The target is a lipocalin-like domain-containing protein from Prevotella sp. P3-122.

Target sequence: MKKIFLLITFIVFCCTSKAGTPVLRSQLVGKWRLIDENYKDCIETWEFSEDAMTQSCEFKLINEISTYSRPYYLFTGIPSKYVPSLIGQTKSGTHIIYYAEKRKIIQYYEVMSLKNDTLTLRYYADDAIGLSAGYVVLTFLRVKE

Starting minibinder: MDKLDEAYIKIEKAADDFLEKFEKDEKISEEEVLDLIKKIKKLFDDFQEINHYKAIRLKNMVLKIVFKRRQ

Here is the predicted structure of the unmutated complex.
Amino acid sequence: MKKIFLLITFIVFCCTSKAGTPVLRSQLVGKWRLIDENYKDCIETWEFSEDAMTQSCEFKLINEISTYSRPYYLFTGIPSKYVPSLIGQTKSGTHIIYYAEKRKIIQYYEVMSLKNDTLTLRYYADDAIGLSAGYVVLTFLRVKE
Amino acid sequence: MDKLDEAYIKIEKAADDFLEKFEKDEKISEEEVLDLIKKIKKLFDDFQEINHYKAIRLKNMVLKIVFKRRQ
């Protein structure tokens, strides 16, 4: 009987990190409004196409809109390198990847969930200024067409 | 430390000092409020690309200022 470890049971500490939730690009495509307690003063909307993502933030008090658009691709797992040939090509993944040209660094969001019309993302920040390292959770509602 | 990181530290200090004026009931002109928000927004534009966590913090500084202004 080789299927039994009879006398010693080792508890293996499984350092399981969350690897994000697999999503289809087709589920991600569309407009999404950030849920924020003070959203009426600064409305933030993200839009995903097949190959680009656009963030818009309206600063109502000064009547200005910040818009940032860049290519993205889906990837399964945390990226170790930027692979621009995947832009518009991958149809599923657990992470949203883009390249920040200004600093030549990879940026990514982990998809925590996409269920019905609610999208939840996690962003891990390296604190280059000496602030506490951490992450933020971003929750969005889909904007109906 | 590059110039954007230096600018972030300076604007964070400026926002904190500004919010302290509200807590001390110091008079603050509408022009001063709008000027600070515009400076924060310019930096927000840069950080959207390179560090979304810092971009969120900048947005939250604006929201705090707007909230305190209404009180």

All structures and binding outcomes here are computed predictions, and none has been measured.

## Round 1: positions 48 and 53

The binder's Gln48 goes to Ile and its Tyr53 to His. Gln48, in helix 2, rests against the target's Tyr68, while Tyr53, in helix 3, meets target Tyr123, Ala125 and Val136.

It seems from the prediction that this variant binds about as strongly as the starting design, which stays the baseline. Ile48 adds contact with target Gln55, and His53 gives up Val136 but hydrogen-bonds to Tyr123, perhaps an even trade.

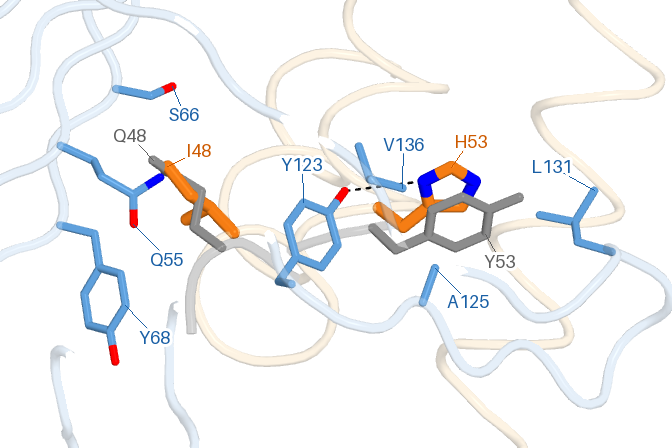
Binder Gln48 to Ile and Tyr53 to His near target Gln55, Tyr68 and Tyr123, with old side chains gray, new ones orange and target residues blue. In every panel, a dashed line is a polar contact in that particular model; the text follows the consensus of the predictions, so the two can differ.

## Round 2: positions 34 and 49

In binder helix 2, Leu34 goes to Lys and Glu49 to Pro. Leu34 touches target Leu61. Glu49 lies against target Tyr68, Ala100 and Lys102, with hydrogen bonds to Tyr98 and the backbone of Glu101 and Lys102.

With these edits, the binder may well bind more avidly, and the predicted gain makes this the new baseline. Lys34 reaches both Leu61 and Ile62, plausibly with its greasy stem. Pro49 keeps only Tyr68, so its contacts don't explain the gain, and neither edit is tested alone.

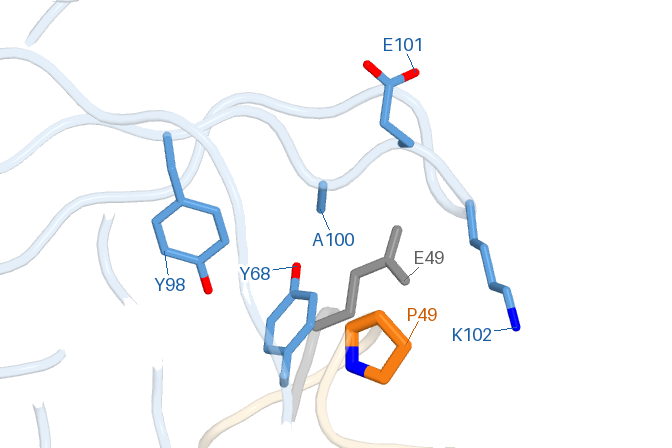
Binder Glu49 to Pro beside target Tyr68, Tyr98 and Lys102.

## Round 3: positions 6, 44, 47 and 63

The binder takes Glu6 to Leu, Phe44 to Tyr, Phe47 to Trp and Leu63 to Ile. Glu6 and Phe47 have no lasting target contact. Phe44 sits on target Cys57, Phe59 and Ser66, and Leu63 on Tyr39 and Cys42.

The variant gains predicted affinity, and all four edits join the baseline. Tyr44 and Ile63 keep the same partners, while Leu6 and Trp47 stay off the target. Binder Gln48 now hydrogen-bonds to target Gln55 and, through a backbone bond, to Arg70. The helix may be seated a little better, though no single edit can claim that.

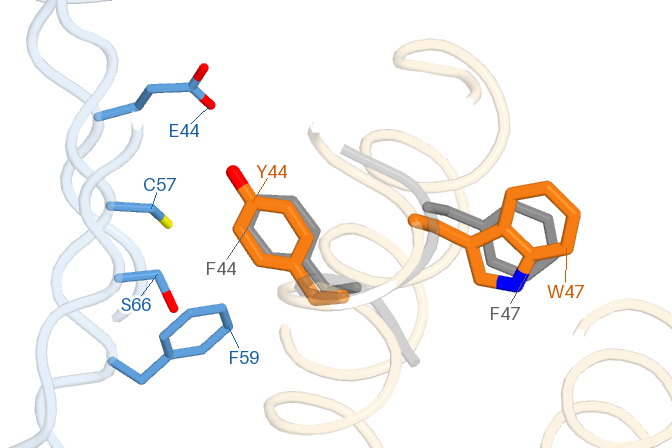
Binder Phe44 to Tyr and Phe47 to Trp, with target Cys57, Phe59 and Ser66.

## Round 4: positions 25, 52, 66 and 67

The binder edits are Asp25 to Gly, His52 to Ala, Val66 to Thr and Phe67 to Gln. His52 nestles among target Trp46, Tyr109 and Tyr123, hydrogen-bonding to Tyr109. Val66 touches target Asp41, and the other two make no regular contact.

Modelled binding seems about as strong as before, so the baseline stands. Ala52 retains only Tyr123, but Thr66 hydrogen-bonds to Asp41 and Gln67 reaches target Tyr39. These gains may offset the missing ring.

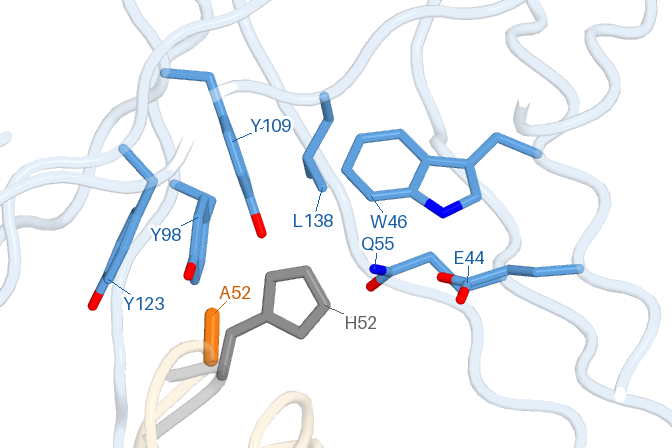
Binder His52 to Ala near target Trp46, Tyr109 and Tyr123.

## Round 5: positions 44, 51, 60 and 66

Binder Tyr44 goes to Lys, Asn51 to Asp, Asn60 to Leu and Val66 to Tyr. Tyr44 covers target Cys57, Phe59 and Ser66, and Val66 meets Asp41. Asn51 grazes target Arg103 and Tyr123, while Asn60 has no stable partner.

The binder may well bind far less avidly in this modelled form, and the edits are dropped. No reliable bound structure emerges. One suspect is Lys44, which swaps a ring for a charge over a largely nonpolar patch.

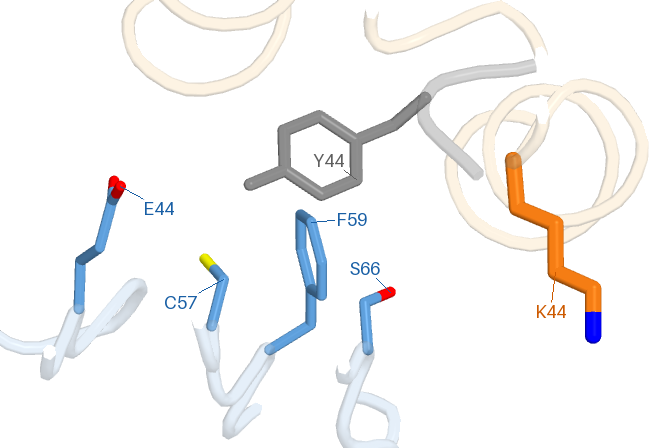
Binder Tyr44 to Lys, overlaid on the baseline's pose near target Cys57, Phe59 and Ser66.

## Round 6: positions 30, 34, 37 and 53

The binder takes Glu30 to Gly, Lys34 to Ser, Ile37 to Arg and Tyr53 to Phe. The first three gather around target Leu61 and Ile62, Glu30 only loosely. Tyr53 rests on target Ala125 and Val136.

This variant is predicted to lose much of its affinity and is set aside. Its placement is too uncertain to read contacts from. Shortening Lys34 and charging position 37 could spoil the cover over Leu61 and Ile62, and glycine may loosen the helix.

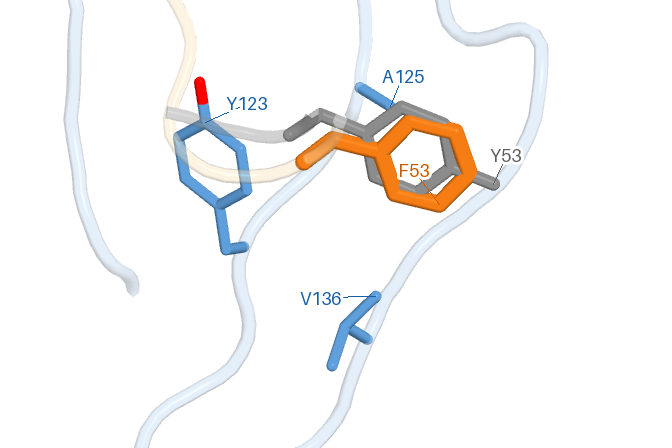
Binder Tyr53 to Phe near target Tyr123, Ala125 and Val136.

## Round 7: positions 53 and 56

In binder helix 3, Tyr53 goes to Val and Ile56 to Ser. Tyr53 contacts target Ala125 and Val136, while Ile56 just brushes Val136 and Leu138.

It seems that the modelled variant binds less strongly than the baseline, which is kept. Val53 reaches only Ala125, Ser56 falls out of contact, and binder Gln48 and His52 each lose a hydrogen bond. Shrinking both side chains probably leaves this patch underfilled.

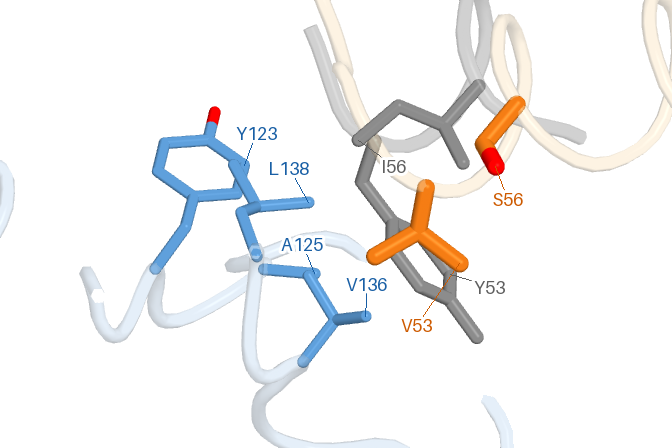
Binder Tyr53 to Val and Ile56 to Ser near target Ala125, Val136 and Leu138.

## Round 8: positions 40 and 53

Binder Ile40, which has no consistent target contact, goes to Leu. Tyr53, on target Ala125 and Val136, again goes to Val.

The prediction is that the binder may well bind less avidly, so neither edit is kept. Leu40 stays off the target, and Val53 touches Tyr123 and Ala125. Valine has now featured in two setbacks with different companions, suggesting it is too small here.

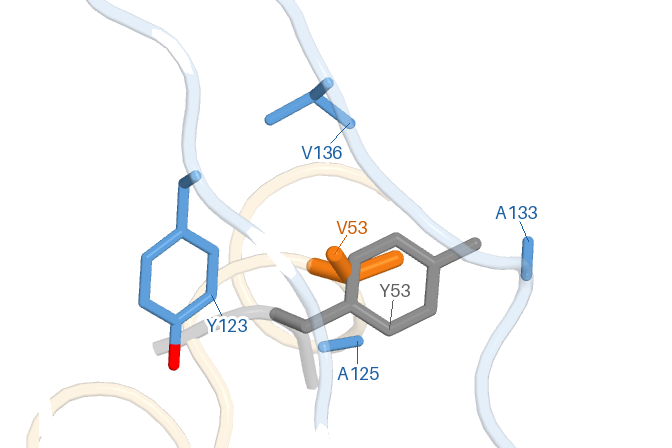
Binder Tyr53 to Val beside target Tyr123, Ala125 and Val136.

## Round 9: positions 37, 48, 49 and 63

The binder edits are Ile37 to Tyr, Gln48 to Asp, Pro49 to Ile and Ile63 to Phe. Ile37 touches target Ile62, and Ile63 meets Tyr39 and Cys42. Gln48 and Pro49 share target Tyr68, with Gln48 also bonding to Gln55 and Arg70.

The variant loses a great deal of predicted affinity and is discarded. The binder shifts, taking Asp48 to target Ala100, Glu101 and Lys102, and Ile49 to Tyr98, so both leave Tyr68. Tyr37 spreads over target Phe59, Leu61 and Ile62, and Phe63 trades Cys42 for Asn38. The bulkier rings may help push the helices out of place.

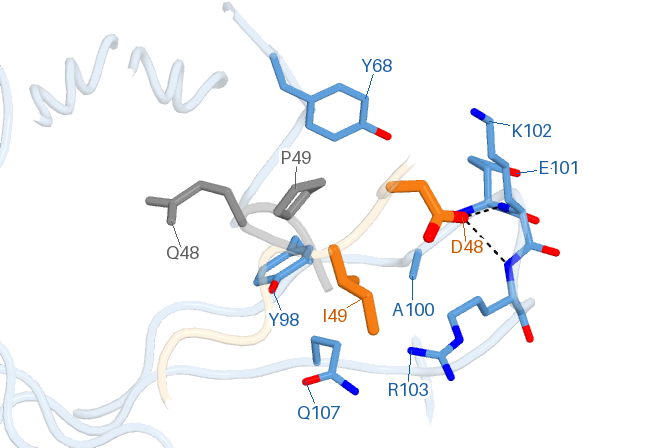
Binder Gln48 to Asp and Pro49 to Ile near target Tyr68, Tyr98 and Lys102, with the old binder overlaid on the new pose.

## Round 10: positions 41 and 51

Binder Lys41 goes to Phe and Asn51 to Met. Lys41 stretches across target Phe59 and Ile62, forming a salt bridge with Glu64 and a hydrogen bond with Ser66. Asn51, in a loop, only skims target Arg103 and Tyr123.

Computed binding seems far weaker than the baseline's, and the pair is dropped. The model finds no dependable arrangement. Phe41 is the likelier cause, since a ring can replace lysine's nonpolar stem but neither of its polar bonds.

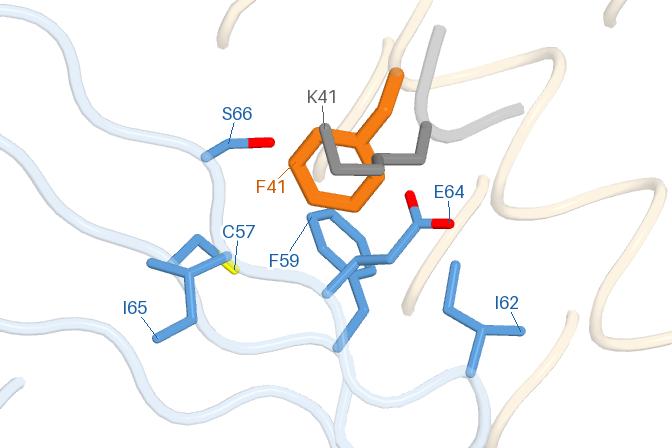
Binder Lys41 to Phe, overlaid on the baseline's pose near target Phe59, Glu64 and Ser66.

## Round 11: positions 53, 59, 63 and 66

Along binder helix 3, Tyr53 goes to Phe, Lys59 to Thr, Ile63 to Val and Val66 to Met. Lys59 forms a salt bridge with target Glu44 and lies on Cys42 and Cys57. Tyr53 meets target Ala125 and Val136, Ile63 meets Tyr39 and Cys42, and Val66 meets Asp41.

The binder may well bind less avidly, by this prediction, and the baseline holds. In a shifted pose, Phe53 moves to target Gln107, Tyr109 and Tyr123, and Met66 to Leu61. Thr59 keeps only Cys57 and Val63 only Tyr39. Losing the salt bridge and the cover over Cys42 may unseat the helix.

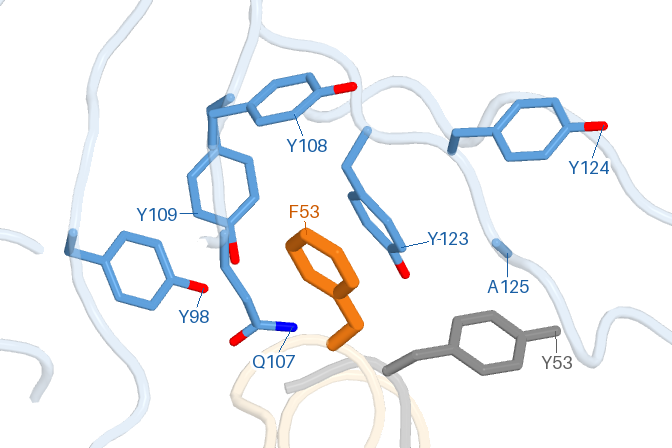
Binder Tyr53 to Phe with target Gln107, Tyr109 and Tyr123.

## Round 12: positions 53, 56, 63 and 70

The binder takes Tyr53 to His, Ile56 to Met, Ile63 to Val and Arg70 to Gln. Tyr53 touches target Ala125 and Val136, with Ile56 lightly on Val136 and Leu138. Ile63 contacts target Tyr39 and Cys42, and Arg70 forms a salt bridge with Asp41.

The variant roughly keeps its predicted affinity, leaving the baseline unchanged. His53 again hydrogen-bonds to target Tyr123, Met56 makes only glancing contacts, and Val63 meets Asn38 and Cys42. Gln70 loses the salt bridge, but binder Lys59 gains one with target Asp36, which may compensate.

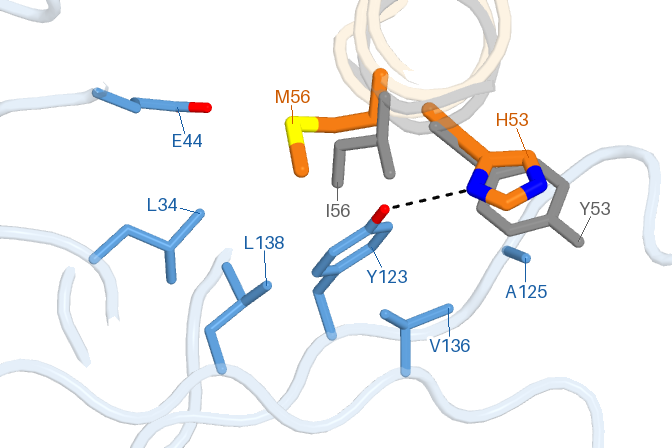
Binder Tyr53 to His and Ile56 to Met near target Tyr123, Ala125 and Leu138.

## Round 13: positions 30 and 63

Binder Glu30, at the fringe of target Leu61, goes to Leu. Ile63, against target Tyr39 and Cys42, goes to Glu.

Modelled binding seems about as strong as the baseline's, and the edits are not adopted. Leu30 settles on Leu61, and Glu63 hydrogen-bonds to the backbone of target Lys40, Asp41 and Cys42. An exposed loop backbone can accommodate a carboxylate, but binder Arg70 loses its salt bridge, possibly cancelling the benefit.

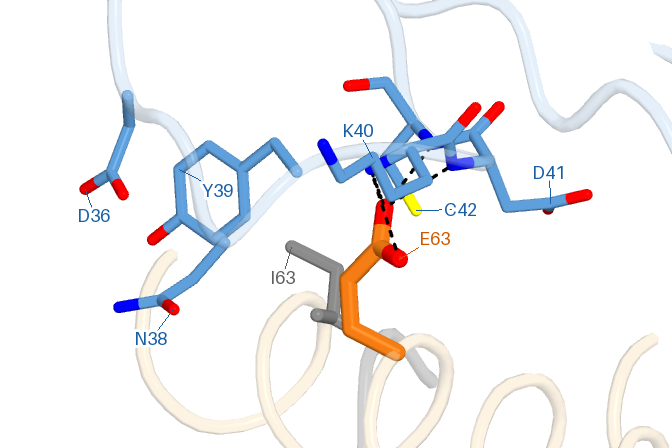
Binder Ile63 to Glu beside target Tyr39, Lys40, Asp41 and Cys42.

## Round 14: positions 30, 33, 41 and 49

The binder edits are Glu30 to Val, Val33 to Met, Lys41 to Asp and Pro49 to Trp. Glu30 and Val33 brush target Leu61, and Pro49 touches Tyr68. Lys41 spans target Phe59 and Ile62 and bonds to Glu64 and Ser66.

With these edits, the modelled binder may well bind far less avidly, so they are dropped. No trustworthy complex is predicted. Asp41 would put a negative charge near target Glu64, a plausible cause, though bulky Trp49 could contribute.

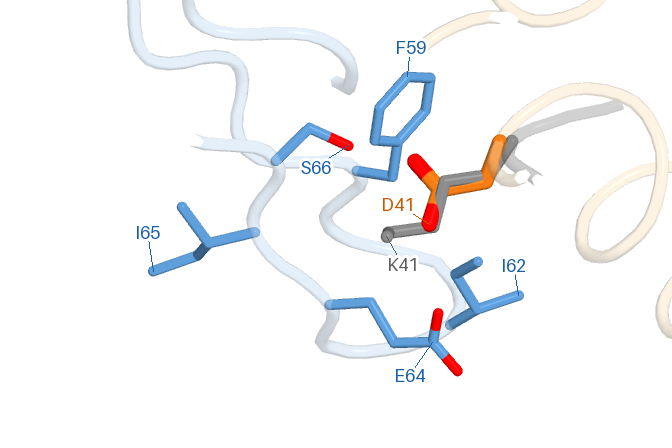
Binder Lys41 to Asp, overlaid on the baseline's pose near target Ile62, Glu64 and Ser66.

## Round 15: positions 50 and 66

Binder Ile50, in a loop against target Lys102 and Arg103, goes to Val. Val66, touching target Asp41, goes to Leu.

The variant is expected to keep about the same affinity, and the baseline stays. Val50 holds both partners, while Leu66 adds target Leu61 as binder Arg69 lets go of it. Both sites appear to tolerate a modest change in size.

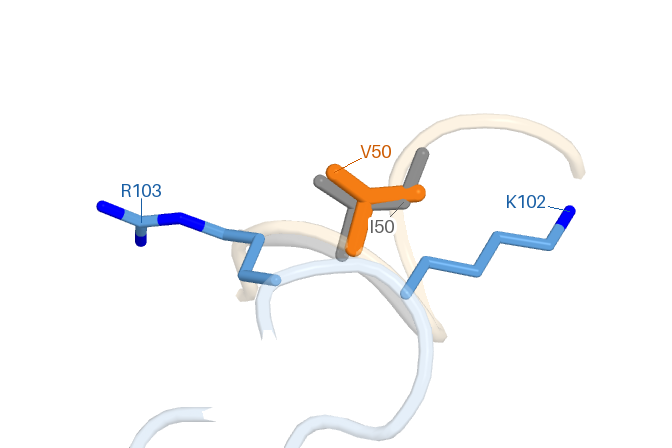
Binder Ile50 to Val with target Lys102 and Arg103.

## Round 16: positions 37, 52, 53 and 69

The binder takes Ile37 to Val, His52 to Gln, Tyr53 to Ile and Arg69 to Val. Ile37 touches target Ile62, and Arg69 touches Leu61. His52 sits among target Trp46, Tyr109 and Tyr123, and Tyr53 on Ala125 and Val136.

Predicted binding seems about level with the baseline, which remains in place. Gln52 preserves the hydrogen bond to Tyr109 and adds one to target Gln55. Ile53 reaches target Tyr123, Ala125 and Leu131, so a ring may be optional there. Val69 loses Leu61, but Val37 picks it up.

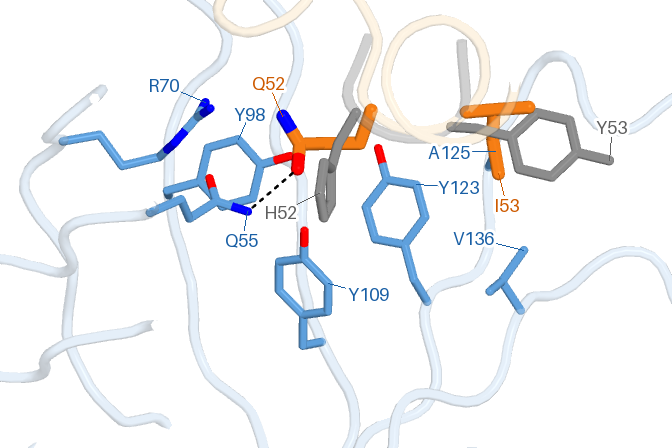
Binder His52 to Gln and Tyr53 to Ile near target Gln55, Tyr109 and Tyr123.

## What this target wants

The best design comes from round 3 and is predicted to bind far better than the start, with a confidently modelled interface. It carries Glu6 to Leu, Leu34 to Lys, Phe44 to Tyr, Phe47 to Trp, Glu49 to Pro and Leu63 to Ile.

Final sequence: MDKLDLAYIKIEKAADDFLEKFEKDEKISEEEVKDLIKKIKKLYDDWQPINHYKAIRLKNMVIKIVFKRRQ

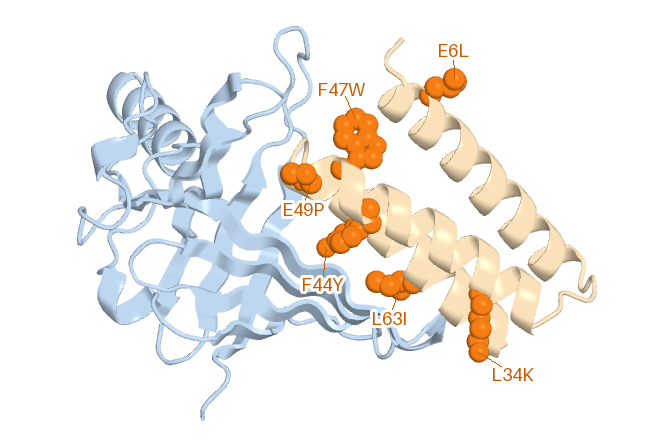
The final complex, with the target pale blue, the binder pale orange and side chains that differ from the start as orange spheres.

Every edit came with others, so these preferences are inferences. In binder helix 2, the predictions favor Lys41 beside target Glu64 and Ser66, and an aromatic ring at 44 over Cys57 and Phe59. They also favor a long side chain at 34 and a compact nonpolar one at 37 against target Leu61 and Ile62, with Gln48 and Pro49 at Tyr68.

In binder helix 3, they favor keeping Lys59 by target Glu44. Position 53, at target Ala125, accepts Tyr, His or Ile, whereas variants with Val or Phe fare worse. Binder positions 50, 52, 63 and 66 allow more variety, and extra contacts there bring no clear predicted gain.

The changes to avoid are those seen in the steepest predicted losses: replacing binder Lys41 with Phe or Asp, putting a positive charge at 37 or 44, and crowding 37, 49, 63 or 66 with large rings.